Binder variants against an HU domain-containing protein from Bacteroides

The surface covered on this Bacteroides HU domain-containing protein was largely helical, with a nonpolar stretch bordered by loops, strands and charged side chains. A 69-residue minibinder laid two helices across it. All structures and outcomes here were predicted by computation, and none was tested by experiment.

Target sequence: MAKYVVRTKKSVMGNREKGLYYGVPVGSGVIDLDYIAAEASVRSSLPPEDVIAAVGTVARLMRKHLAMGDSVTLPGLGIFTVSASSEGCQTPEECTPAKVKPMRVCYRANPEMRRVLAEIKYEKRERHRSGVAAVQ

Starting binder: MFMSAKEILLALIRLVQMFIEMEEKLLEEAKKNGDKKKEKETEAEIEFLKKMVEKLQKALRKIEEQENS

Computed backbone of the complex, before any changes:
Amino acid sequence: MAKYVVRTKKSVMGNREKGLYYGVPVGSGVIDLDYIAAEASVRSSLPPEDVIAAVGTVARLMRKHLAMGDSVTLPGLGIFTVSASSEGCQTPEECTPAKVKPMRVCYRANPEMRRVLAEIKYEKRERHRSGVAAVQ
Amino acid sequence: MFMSAKEILLALIRLVQMFIEMEEKLLEEAKKNGDKKKEKETEAEIEFLKKMVEKLQKALRKIEEQENS
């Protein structure tokens, strides 16, 4: 179950945001590759190291194809791309490779990943500091 | 929710197979362009990835045999 805390946001002069309270999502934990690798190896002959190597290979190939100017579409996840920018040039001949600079690695979730938005249920993280009664 | 080992292996197989397909497209382009260096490098990458899939599939079959016995 996902958690949130309540926080205030101060207004700027001439802005109507003064004194409002907002729900701010907070993380409940971190799942890393070591955890995933351990789970994959529990009932198989596959050592955790092989799982880590497979994920590492996927990451390496993703970087390879992004560096070639490709977009990388991962099933179940979405699309990764690199955005670039360029300074303006007066003539086509002045638009040299040095003018084009990569700026960001971008991610766009696909519909399968976006379904998380419909499935998330938030609970207020108060952990009952003032009341330890068995709240259910 | 905990993913089972079977679910994790299936996800990895799917991802590696997708990259095999992408590398196969690169191989075809290298052949069309006559780029022998890239052709050889890409063939080696595909071979490596296919061996990885075989290893993952072997682990998956072992789990399935345990569930059916």

Each trial edited the current lead, meaning the best binder so far, and was judged against it. Residues belong to the binder unless identified as the target's.

1. Under Val16Phe and Gln66Asp, the predicted interface became weaker. Val16 had only grazed target Val58, and Gln66 target Arg43, and the variant could not be placed reliably. The ring may have crowded the interface, but the two edits were not separated.

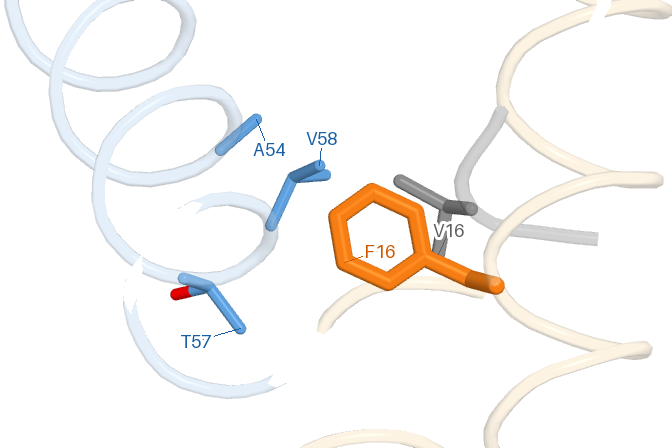
Val16Phe, with the old side chain gray, the new one orange, and target Ala54, Thr57 and Val58 blue. These views use one predicted model apiece and draw its polar contacts as dashes; a bond that most other predictions lack is treated as absent in the text.

2. For the Glu23Asp and Glu67Phe variant, computed binding strength shrank sharply. Glu23 had formed a salt bridge with target Lys64 and a hydrogen bond to target His65, whereas Glu67 had no steady partner. No dependable pose emerged. Aspartate keeps the charge but may have lacked the reach, although Phe67 could also have contributed.

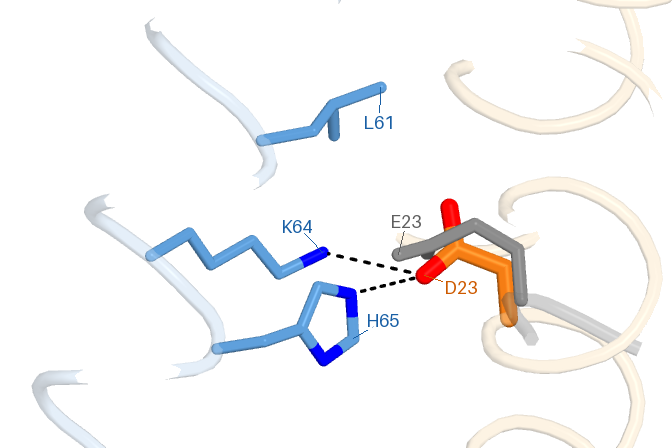
Glu23Asp beside target Leu61, Lys64 and His65.

3. Phe19Asp sent predicted binding far down. Phe19 had nestled among target Val58, Leu61, Met62, His65, Val72 and Leu74. The variant's placement was uncertain, but a small, charged group would presumably fill this mostly nonpolar pocket poorly and be costly to bury.

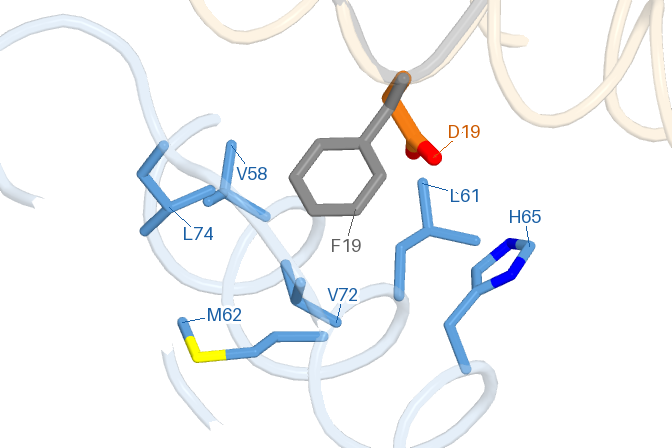
Phe19Asp laid onto the earlier design's pose, among target Val58, Leu61, Met62 and Leu74.

4. With Phe19Trp, the modelled complex seemed far more loosely bound. No trustworthy arrangement replaced the contacts of Phe19. Since tryptophan is also aromatic, the pocket apparently selected for size and shape as well as nonpolar character.

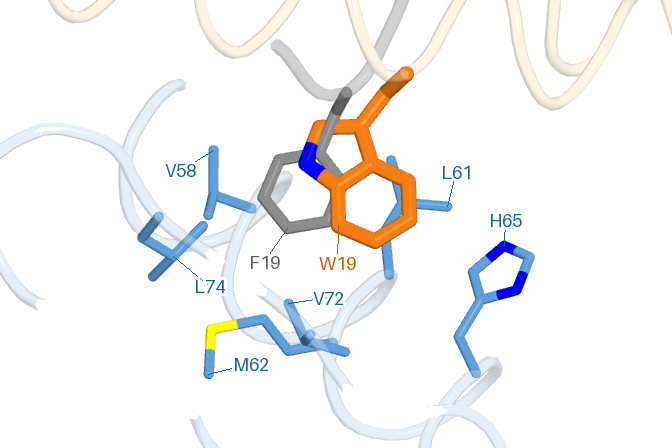
Phe19Trp among target Val58, Leu61, Met62, His65, Val72 and Leu74.

5. Under Ala59Thr, the computed interface became much weaker. Ala59 had lightly brushed target Ser44, Ser45 and Leu46, and the variant had no clear placement. Threonine's branched side chain may have been too bulky so near this target loop, and it also suits helices less well.

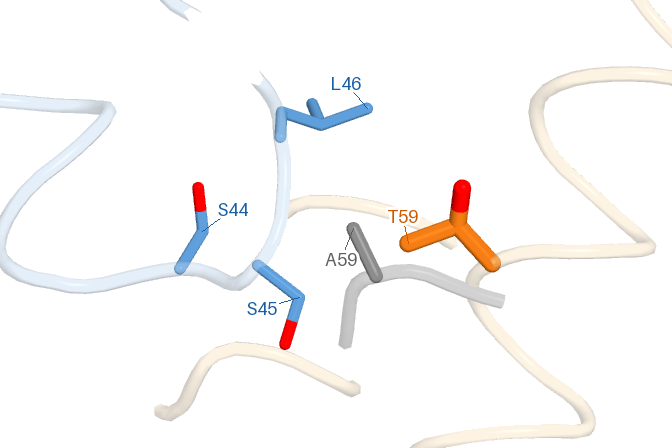
Ala59Thr facing target Ser44, Ser45 and Leu46.

6. For the Ala11Phe variant, predicted binding strength grew. Ala11 had made no lasting contact, whereas the ring reached target Leu77, probably burying more nonpolar surface. Leu15 also gained contacts with target Val58 and Pro75, and Ala59 with target Leu46. This variant became the current lead.

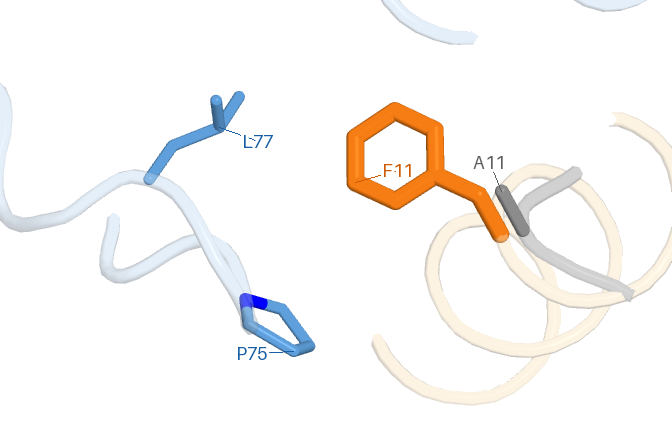
Ala11Phe near target Pro75 and Leu77.

7. After Glu45Ala, expected binding went down steeply. Glu45 had formed a salt bridge with target Arg60 and rested against target Leu61. Alanine did neither, and Lys55 also lost its packing against target Leu46 and Asp50. Both the charge and the length of glutamate probably mattered.

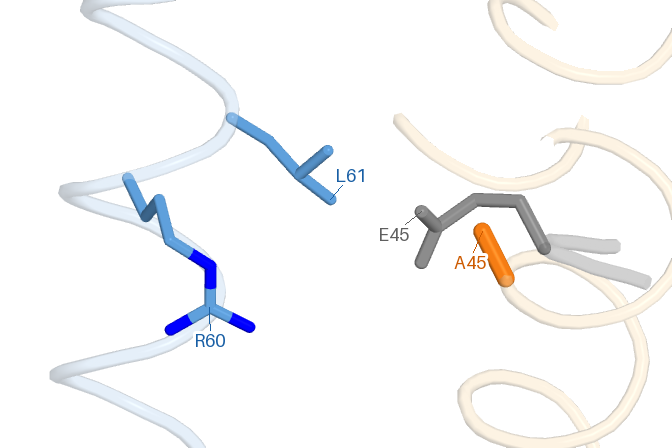
Glu45Ala beside target Arg60 and Leu61.

8. With Leu26Tyr, the modelled complex seemed more loosely bound. Leucine had lain against target His65 and Met68, while tyrosine met target Lys64 and Met68. Elsewhere, Met18, Phe19 and Lys55 lost contact with target Leu74, Val72 and Leu46, respectively, suggesting that the larger side chain disturbed the wider fit.

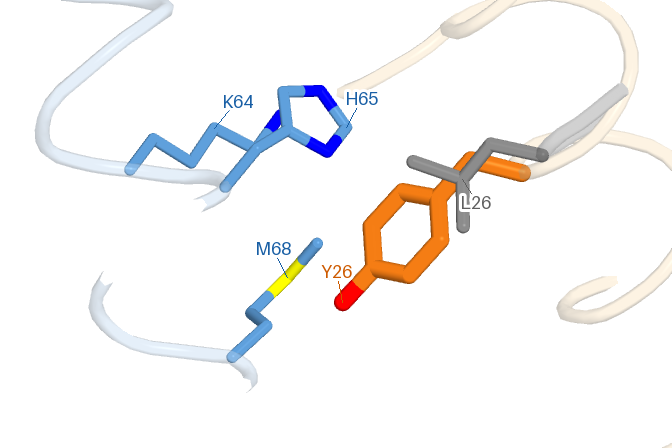
Leu26Tyr beside target Lys64, His65 and Met68.

9. Under Ala59Gly, the predicted interface became stronger. Alanine had leaned on target Leu46, while glycine only skimmed target Ser44 and Leu46. Leu9, Leu12 and Lys62 gained contacts with target Leu46, Val55 and Ser44, respectively, although Met18 and Lys55 lost packing. Removing the methyl group may have let the helices settle better, outweighing glycine's usual cost in a helix. The edit was carried forward.

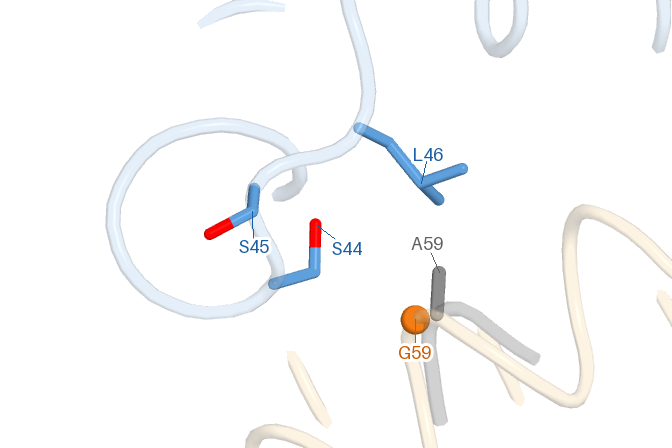
Ala59Gly facing target Ser44, Ser45 and Leu46.

10. For the Gly59Asn variant, computed binding strength shrank. Asparagine pressed on target Leu46 more than glycine had, and Leu12 exchanged target Val55 for target Ala54. Lys55 regained packing with target Asp50, but Ile8 lost target Ile36 and Lys62 lost target Ser44. As with threonine, added bulk here appeared to hinder the fit.

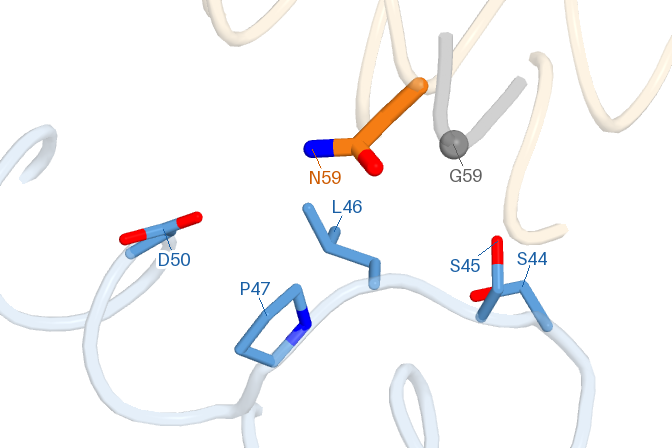
Gly59Asn near target Ser44, Ser45, Leu46, Pro47 and Asp50.

11. After Phe2Met and Phe11Trp, predicted binding stayed about level. Met2 rested on target Tyr35, which Phe2 had merely brushed. Trp11 kept the contact with target Leu77 and added a hydrogen bond to the backbone of target Pro75. These additions brought no evident net benefit, and neither edit was kept.

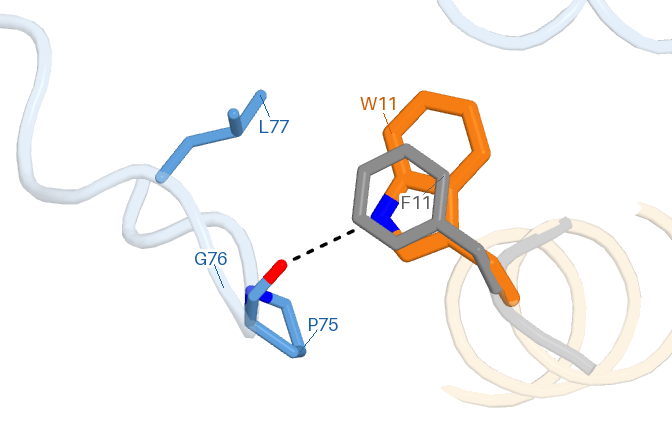
Phe11Trp beside target Pro75, Gly76 and Leu77.

12. With Met1Ser and Leu15Ser, the modelled complex seemed more tightly bound. Position 1 had no steady partner before or after. Leu15 had touched target Val58, Leu74 and Pro75, of which serine kept only Val58. Meanwhile Phe11, Leu12 and Met18 gained target Leu74, Ala54 and Thr73, respectively, and Lys55 lost its salt bridge to target Asp50. The smaller Ser15 may have made room for its neighbours, though neither edit was tried alone. Both entered the current lead.

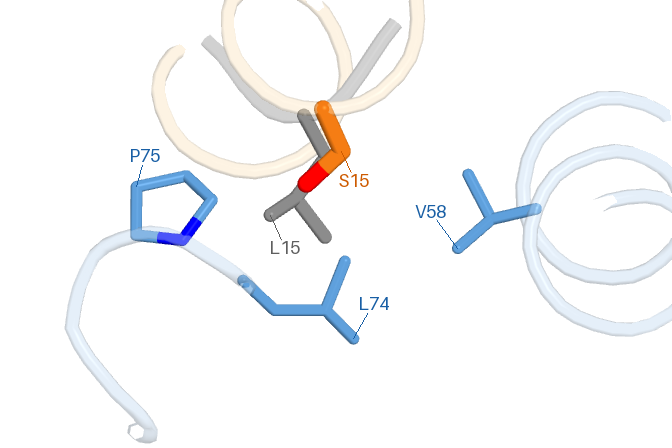
Leu15Ser near target Val58, Leu74 and Pro75.

13. Under Leu12Trp and Lys55Tyr, the computed interface became much weaker. Leu12 had sat against target Ala54 and Val55, while Lys55 only grazed target Leu46 and Asp50. The variant's position was unresolved. Crowding by tryptophan was a plausible cause, but tyrosine's share remained unknown.

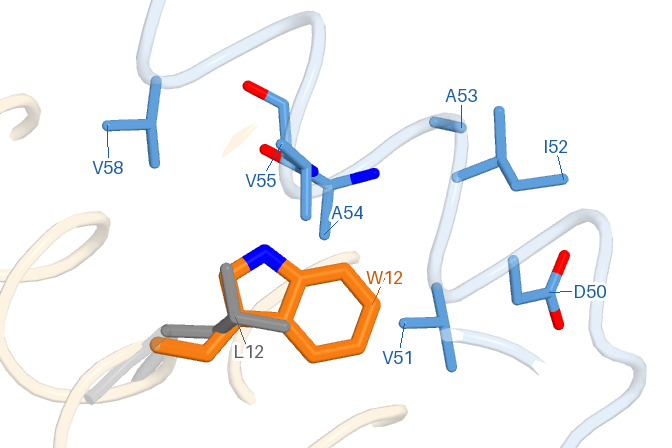
Leu12Trp laid onto the earlier design's pose, near target Val51, Ala54, Val55 and Val58.

14. For the Phe2Arg and Arg14Gly variant, predicted binding strength persisted, roughly unchanged. Phe2 had lacked a steady contact in the current lead, whereas Arg2 hydrogen-bonded to target Tyr35. Gly14 gave up most of Arg14's contact with target Pro75, which Phe11 now reached. Gains and losses may have cancelled, and the edits were not kept.

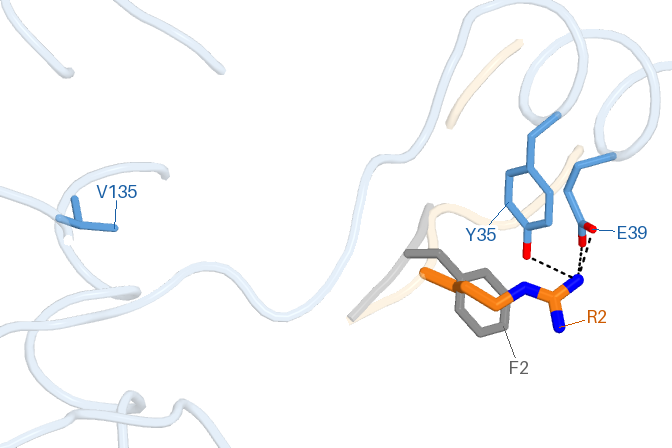
Phe2Arg near target Tyr35, Glu39 and Val135.

15. Leu12Glu sent expected binding far down. Leucine had covered target Ala54 and Val55, and with glutamate no reliable pose was found. A charge on this nonpolar patch would probably have had to shed water without gaining a partner.

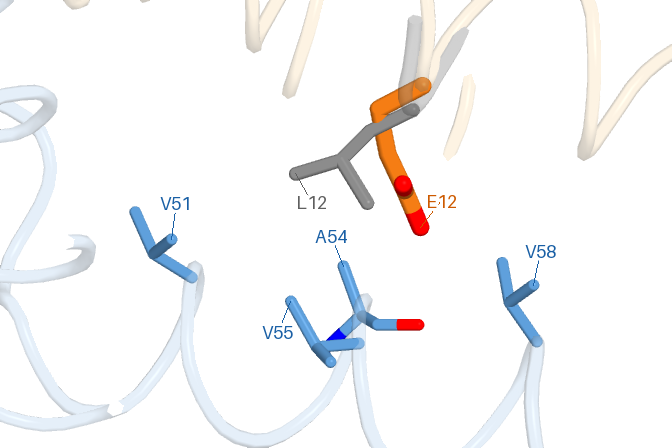
Leu12Glu laid onto the earlier design's pose, near target Val51, Ala54, Val55 and Val58.

16. With Leu9Ala and Lys55Gln, the modelled complex seemed far more loosely bound. Ala9 scarcely reached target Leu46, against which leucine had rested, and Gln55 kept only a faint touch on target Asp50. Ile8 lost target Ile36 and Ala40, and Lys62 lost target Ser44, although Phe11 gained target Pro75 and Met52 gained target Ala53. Shortening Leu9 may have loosened this end of the interface, but its effect was not isolated.

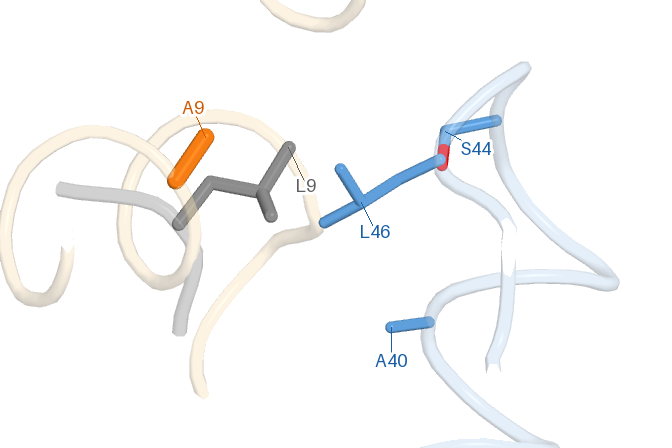
Leu9Ala near target Ala40, Ser44 and Leu46.

The best design overall came from trial 12 and carried Met1Ser, Ala11Phe, Leu15Ser and Ala59Gly. It was predicted to bind far better than the start, with a confidently modelled interface.

Final binder: SFMSAKEILLFLIRSVQMFIEMEEKLLEEAKKNGDKKKEKETEAEIEFLKKMVEKLQKGLRKIEEQENS

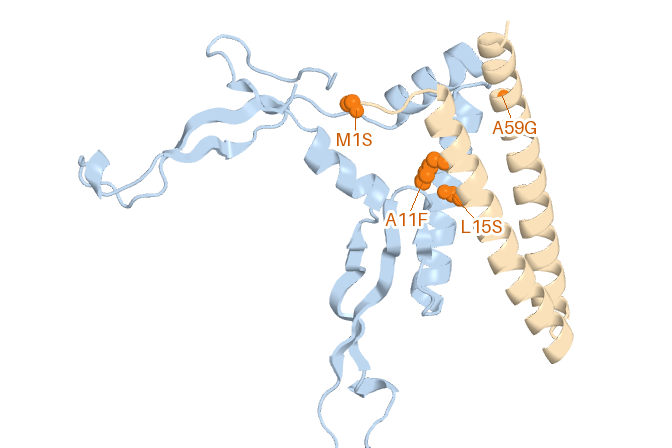
The final complex, with the target pale blue, the binder pale orange and side chains that differ from the start as orange spheres.

The predictions favored a nonpolar core of closely fitted side chains: phenylalanine at binder position 19 in the pocket around target Leu61 and Leu74, leucine at 12 against target Ala54 and Val55, and an aromatic ring at 11 reaching target Leu77. Beside this core they favored Glu45 opposite target Arg60. Paired edits suggested, less firmly, keeping Glu23 for target Lys64 and His65, and Leu9 for target Leu46.

Elsewhere the predictions favored small residues: glycine at 59 and, tentatively, serine at 15. Positions 2 and 14 appeared tolerant in the combinations tried. The changes to avoid were negative charge at 12 or 19, extra bulk at 19, 26 or 59, and loss of the salt bridge at 45.